Researcher: The target is a lipocalin-like domain-containing protein from Chitinophaga, and the binder is a nanobody.
Target sequence: MRTLILLFAAALMGACSSRSDNNAPGSVPAGTWRVTHFSERGSDETGDFSGYVFTFAANGSATAVKATTSKTGSWSMSSNNTRFNIDFGAKTDANKPLGELTDDWVIISITNNEIKLTDDNTSSAEFLTFGKN
Starting binder sequence, the first baseline: QVQLQESGGGLVQPGGSLRLSCAASGRLDSNTVASWFRQAPGKEREFVAVAPLGIDKTFYADSVQGRFTVSRDDAKNTVYLQMNSLKPEDTAVYYCAIENISASVPSYIYWGQGTQVTVSS

Predicted starting complex, target first:
Amino acid sequence: MRTLILLFAAALMGACSSRSDNNAPGSVPAGTWRVTHFSERGSDETGDFSGYVFTFAANGSATAVKATTSKTGSWSMSSNNTRFNIDFGAKTDANKPLGELTDDWVIISITNNEIKLTDDNTSSAEFLTFGKN
Amino acid sequence: QVQLQESGGGLVQPGGSLRLSCAASGRLDSNTVASWFRQAPGKEREFVAVAPLGIDKTFYADSVQGRFTVSRDDAKNTVYLQMNSLKPEDTAVYYCAIENISASVPSYIYWGQGTQVTVSS
């Protein structure tokens, strides 16, 4: 709980004075993001997210916007700063593609320009990368 | 483009071991994910193991956990699958796959041609 608050504050402060605080686990840099890689079980599904712009606000709100469509969900970090949680609703056909992002992702790395995530479910080979716009 | 060549498959008795190799034509780095999949006749391709090379952790399917181990030789750009305590159910064509998850690289998954593993007495 306290760690998520500190991480939000660090993300807000990252633009002006530090180029390399990317080593701090759980920092989420401000800005807008796009999906640059999404794969599942050997299938590259990145193109399903073409045109979506994402934000991860300090209050835990996540947004996805494509053309005139927008959807609000939530995001958070785990208490040990190893997980990046995304919730855009249920993983159903009706909620594709955004529902596919709903998961408790394992953080590979987060930098000022890149959020790299994986799922540690032993039945999946899922990878998700956001690149900054 | 990255080209992948699997080798090391063959016929082995139950309880035996094999080591599969996946040699990549391009350099493996911390943005690389190396994976192993398998496909038995008449079945869909299934996940076996995945190793994101940027972290020191490998994930395995429940059916192979404790019996299979992924390793790599960065100097040779090669990923290995050590398969121990093999069972008839492990009979399949094994594929390696390489993907790069960097935001600065176009998204694509490269697949090898496969190597046959047959476990039977």
Every interface here is a predicted structure, and every change in binding is a model's score of it, not a measurement.

Researcher: The first mutant joins E99A and I109D, both in CDR3. In the baseline, E99 hydrogen-bonds to target H37 and S39 and packs against H37 and F127, while I109 lies against target G42, S43 and D44. What's the predicted binding outcome of E99A with I109D?

Modeller: A large predicted reduction, so the baseline stays. The model finds no placement it trusts, so the new contacts can't be described. A likely reason is that alanine cannot replace the hydrogen bonds of E99, while D109 brings a negative charge towards target D44. The two losses can't be separated.

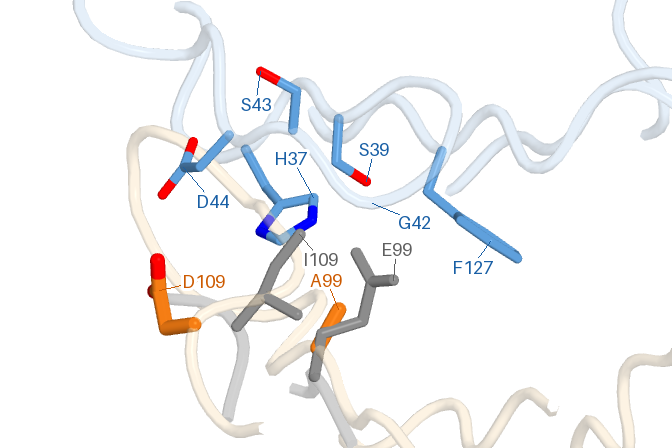
Close-up of E99A and I109D near target H37, S39, G42, S43, D44 and F127, with the old side chains gray, the new ones orange and the target's residues blue. Throughout, dashed lines are the polar contacts of just the one model drawn; the text counts only contacts that most of the models share.

Researcher: The next mutant changes CDR1, with S30E and N31Q. S30 only grazes target K116, and N31 hydrogen-bonds to it. Is predicted binding lost with this pair?

Modeller: Yes, predicted binding declines steeply, and the baseline is kept. Again the pose is too uncertain to read. Charge alone would favor a glutamate near K116, so the contacts don't explain the result. Q31 keeps the amide of N31 on a longer chain, and that extra length may be part of the trouble.

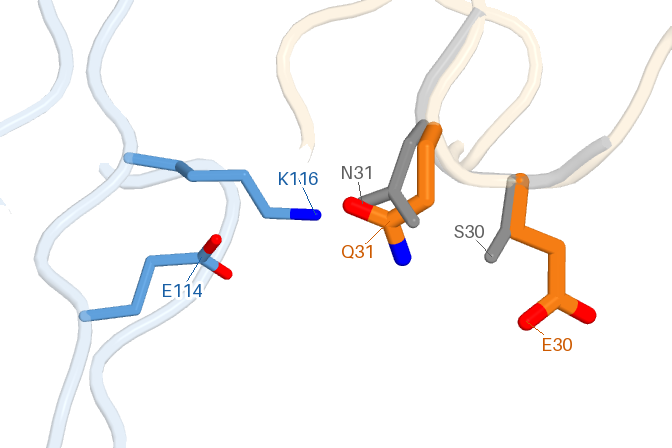
Close-up of S30E and N31Q beside target E114 and K116.

Researcher: Back in CDR3, a mutant carries E99D and S107T. E99 has the contacts already described. S107 hydrogen-bonds to target H37, D44 and T46 and packs on H37 and T46. What does the double replacement do to the binder's predicted affinity?

Modeller: Lowers it, by a wide predicted margin, so neither replacement is carried forward. No reliable new contacts emerge. Both changes are conservative: D99 keeps the negative charge on a shorter side chain, and T107 keeps the hydroxyl but adds a methyl group. The likely inference is that size matters at one or both positions, though the pair doesn't show which.

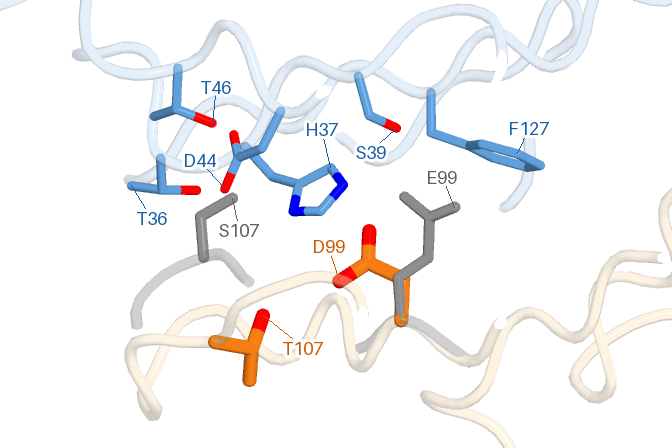
Close-up of E99D and S107T with target T36, H37, S39, D44, T46 and F127.

Researcher: Now S107A comes with Y108I, still in CDR3. S107 has the three hydrogen bonds just listed, and Y108 makes only slight contact with target D44. Is this replacement pair bad news for predicted binding?

Modeller: No, it's good news: a plain predicted improvement. The mutant becomes the baseline, with A107 and I108 carried forward. A107 now packs on target H37 without the hydrogen bonds, and I108 has no lasting target contact. Perhaps the polar contacts of S107 were worth less than the cost of burying its hydroxyl, but the credit belongs to the pair.

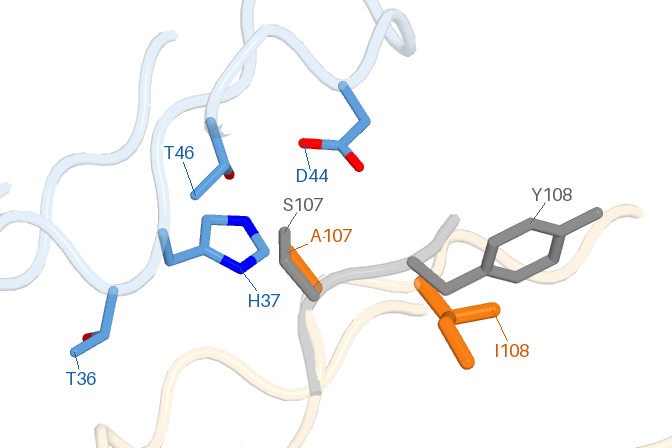
Close-up of S107A and Y108I near target T36, H37, D44 and T46.

Researcher: On that baseline, S30E returns, this time with P52D in CDR2. S30 still makes a light contact with target K116, and P52 lightly touches target I108, T118 and F127. Classify the predicted effect on interface affinity: enhancing, neutral or detrimental?

Modeller: Detrimental, and strongly so in the prediction; the baseline stands. The modelled interface is too unsure to give new contacts. Aspartate probably suits position 52 poorly, because it sets a charge beside the greasy side chains of I108 and F127. S30E may contribute too, as it has not been tried alone.

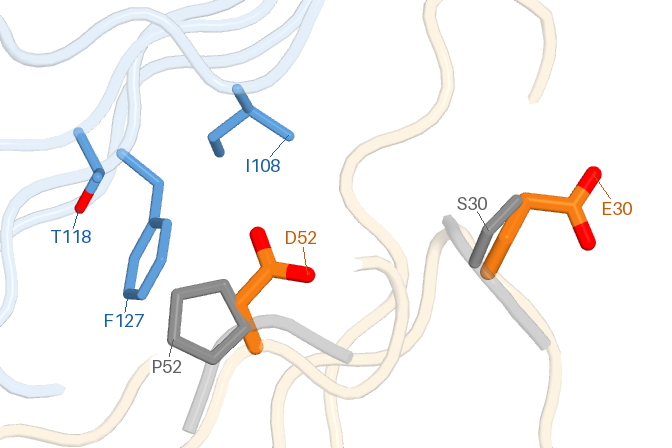
Close-up of S30E and P52D, with target I108, T118 and F127.

Researcher: Next is P52R with F59Y, both in CDR2. P52 has the same light contacts, and F59 packs on target T118 and D120. Report the expected binding outcome relative to the baseline.

Modeller: Likely impaired, and by a lot, so both replacements are dropped. The prediction offers no dependable pose. Arginine, like aspartate, would put a charge near I108 and F127, which is a plausible reason for the loss. Y59 keeps an aromatic ring and adds a hydroxyl, and its own effect stays hidden.

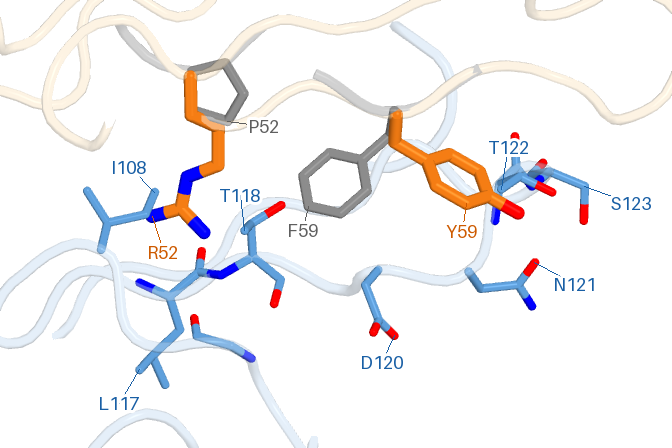
Close-up of P52R and F59Y around target V106, I108, L117, T118, D120, N121, T122 and S123.

Researcher: Another CDR2 mutant has P52Y and G54R. P52 is as before, and G54 just brushes target I108. What's the predicted binding outcome?

Modeller: A reduction, again large in the prediction, and the baseline doesn't move. No new contact can be named with confidence. G54R swaps the smallest residue for a long, charged one near I108, which may be hard to accommodate. Whether Y52 helps or hurts can't be told from this pair.

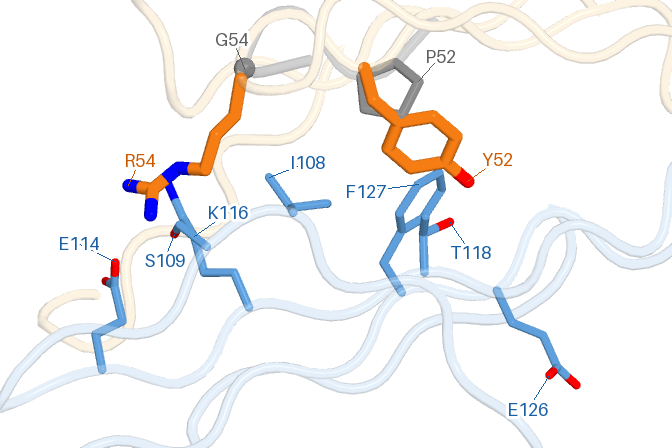
Close-up of P52Y and G54R with target I108, S109, E114, K116, T118, E126 and F127.

Researcher: Consider P52F as a single replacement. The proline's contacts with target I108, T118 and F127 are all slight. Is predicted binding lost with P52F?

Modeller: No, it's gained, and the predicted gain is large. F52 joins the baseline. It now packs firmly on the same three residues, I108, T118 and F127. The likely reason is that a large, uncharged aromatic side chain covers this mostly greasy patch better than proline does. Elsewhere, F37 gains packing on target G42, F47 on S124 and D62 on T122, while I55 loses its packing on I108. Because P52F is alone, the improvement can be assigned to it.

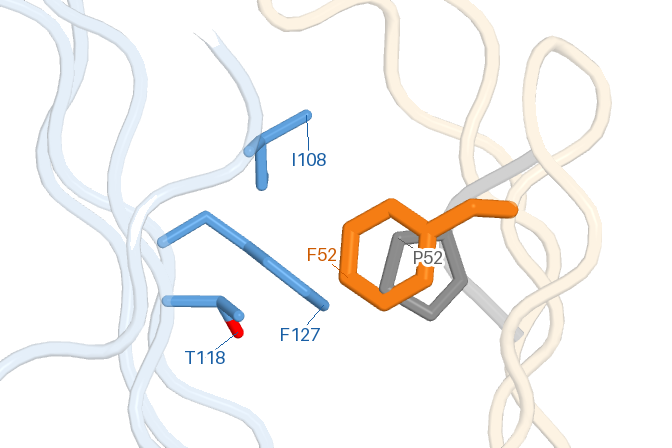
Close-up of P52F against target I108, T118 and F127.

Researcher: With F52 in place, a mutant pairs V33Y in CDR1 with F52I in CDR2. V33 packs on target F127, and F52 has the contacts just described. What does this do to the binder's predicted affinity?

Modeller: Lowers it greatly in the prediction, so V33 and F52 stay. The new arrangement can't be trusted in detail. I52 is still greasy but smaller and without a ring, so it may cover the patch less fully. Y33 is bulkier than valine and could also be at fault.

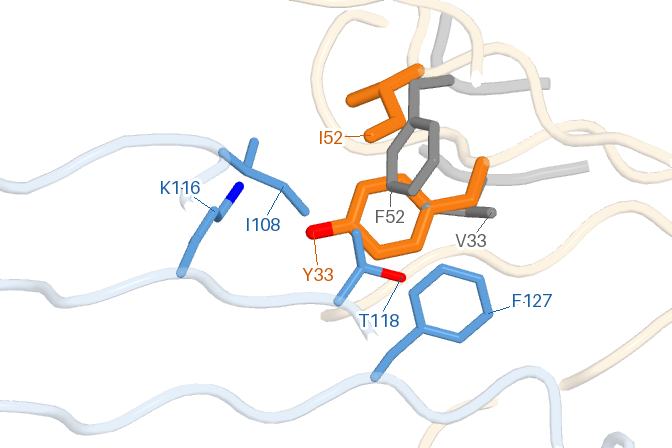
Close-up of V33Y and F52I with target I108, K116, T118 and F127.

Researcher: The next mutant has F52P and A107I. F52 packs on target I108, T118 and F127, and A107 packs on H37 and T46. Is this pair bad news for predicted binding?

Modeller: Yes, it's bad news: a large predicted loss, and the baseline is unchanged. The model reaches no firm pose. F52P simply undoes the earlier P52F replacement, so some loss is expected from that alone. What the extra bulk of I107 does beside H37 and T46 remains unknown.

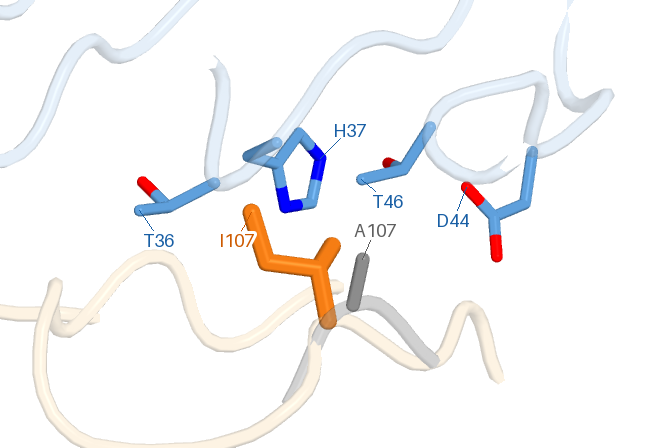
Close-up of A107I near target T36, H37, D44 and T46.

Researcher: S35N is a single replacement in CDR1. S35 only lightly touches target A125 and F127. Classify its predicted effect: enhancing, neutral or detrimental?

Modeller: Detrimental, and heavily so by prediction, so S35 remains. No credible set of new contacts comes out. Asparagine is larger than serine and still polar, so there may be too little room for it. Here the predicted loss does belong to one replacement, even though the old contacts were slight.

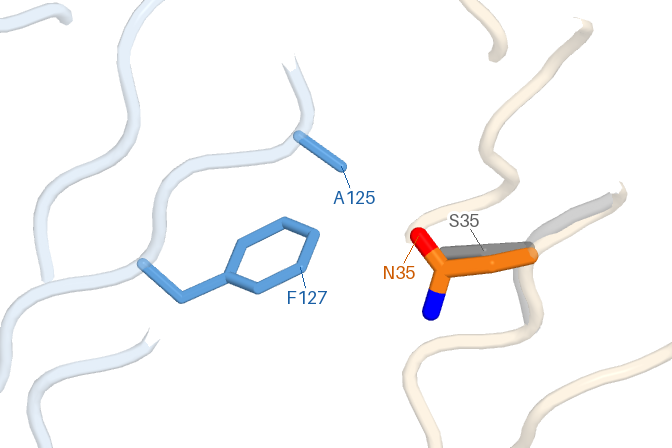
Close-up of S35N beside target A125 and F127.

Researcher: Now N31V is combined with S35G, both in CDR1. N31 hydrogen-bonds to target K116, and S35 has the light contacts just given. Report the expected binding outcome relative to the baseline.

Modeller: Likely impaired, severely, and neither replacement is kept. The predicted pose is again unreliable. Valine's side chain can't hydrogen-bond to K116, which is a reasonable cause. G35 removes a side chain rather than enlarging it, and its share can't be separated.

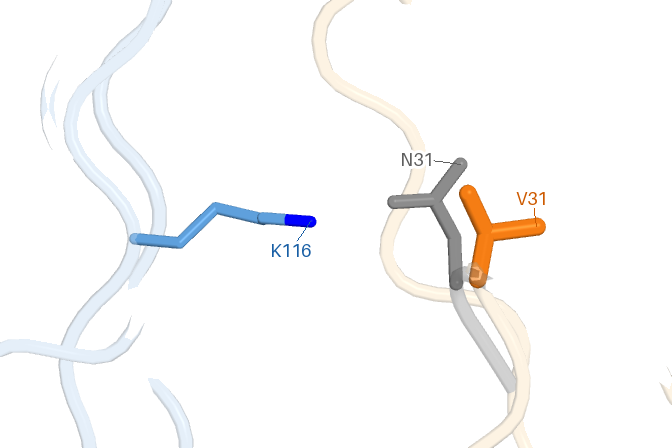
Close-up of N31V facing target K116.

Researcher: In CDR2, K57L comes with F59Q. K57 has no steady target contact, and F59 packs on target T118 and D120. What's the predicted binding outcome?

Modeller: A plain predicted improvement. L57 and Q59 enter the baseline. L57 lightly touches T118, and Q59 lightly touches T118, D119 and D120. Glutamine's polar side chain may suit the two aspartates better than a phenyl ring. There are changes further away too: the side chain of R45 now hydrogen-bonds to the backbone of target R41, and I55 packs on I108 again. The pair shares the credit.

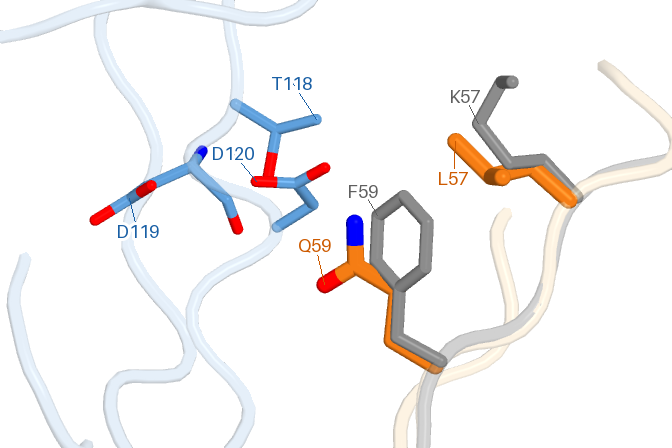
Close-up of K57L and F59Q near target T118, D119 and D120.

Researcher: N31L is tried alone. N31 still hydrogen-bonds to target K116. Is predicted binding lost?

Modeller: Yes, predicted binding drops sharply, and N31 stays. The model can't place the new interface convincingly. Leucine is close to asparagine in size but can't hydrogen-bond through its side chain, so the lost polar contact with K116 is the likely reason.

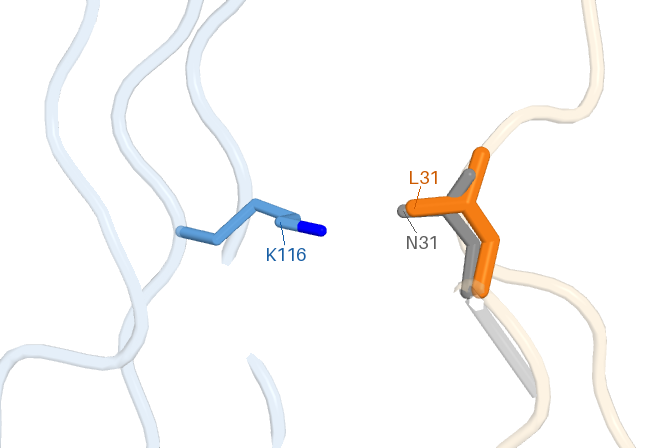
Close-up of N31L facing target K116.

Researcher: One more mutant on this baseline has N31D in CDR1 and V50D in CDR2. N31 hydrogen-bonds to target K116, and V50 packs on target F127. What does the pair do to the binder's predicted affinity?

Modeller: Nothing meaningful; predicted affinity holds steady, so the baseline is retained. D31 forms a salt bridge with K116 but also sits near the like charge of target E114. D50 only lightly touches A125 and F127, and F47 loses its packing on T122. A gain at one position may offset a loss at the other, but neither was tested alone.

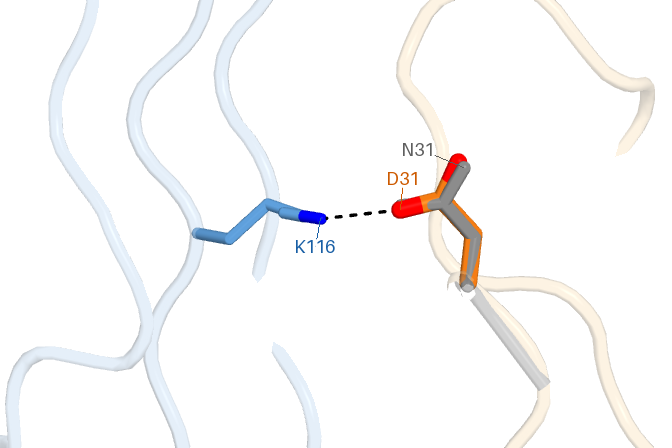
Close-up of N31D with target K116.

Researcher: Which design is the overall best, then?

Modeller: The baseline that came out of K57L with F59Q. It carries S107A, Y108I, P52F, K57L and F59Q, and it is predicted to bind far better than the starting design.
Final binder sequence: QVQLQESGGGLVQPGGSLRLSCAASGRLDSNTVASWFRQAPGKEREFVAVAFLGIDLTQYADSVQGRFTVSRDDAKNTVYLQMNSLKPEDTAVYYCAIENISASVPAIIYWGQGTQVTVSS

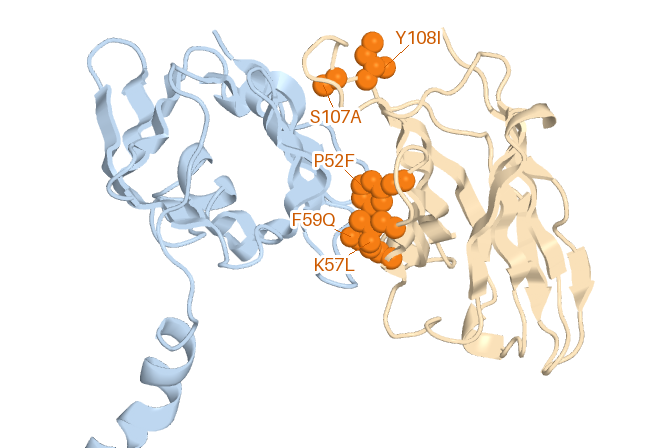
The whole final complex, with the target pale blue, the binder pale orange and the side chains that differ from the start shown as orange spheres.

Researcher: What does this target want from a binder?

Modeller: The predictions favor a greasy center with well-placed polar contacts around it. Position 52 has the clearest lesson: phenylalanine packs on target I108, T118 and F127, and P52F alone brought a large predicted gain. Aspartate, arginine, tyrosine and isoleucine there all appeared in losing pairs, so charge looks unwise, but none was isolated. V33, V50 and I101 also pack on F127.

Position 31 needs a side chain that can bond with target K116. Asparagine does this, and aspartate held level alongside V50D. Leucine alone lost heavily, and valine and the longer glutamine lost in pairs.

At position 99, keep glutamate, which reaches target H37 and S39; both replacements tried there lost, though each had a partner. Keep serine at 35, where asparagine alone was costly. At 107, small alanine is favored over serine as part of a pair, so a hydrogen bond isn't always worth keeping. Near D119 and D120, glutamine at 59 is favored, again with a partner.

Around the edge, I109 and W111 pack on target G42, and A103 packs on T36 and E114. I109D lost only in company, so avoiding a negative charge near D44 is a sensible caution rather than a settled rule.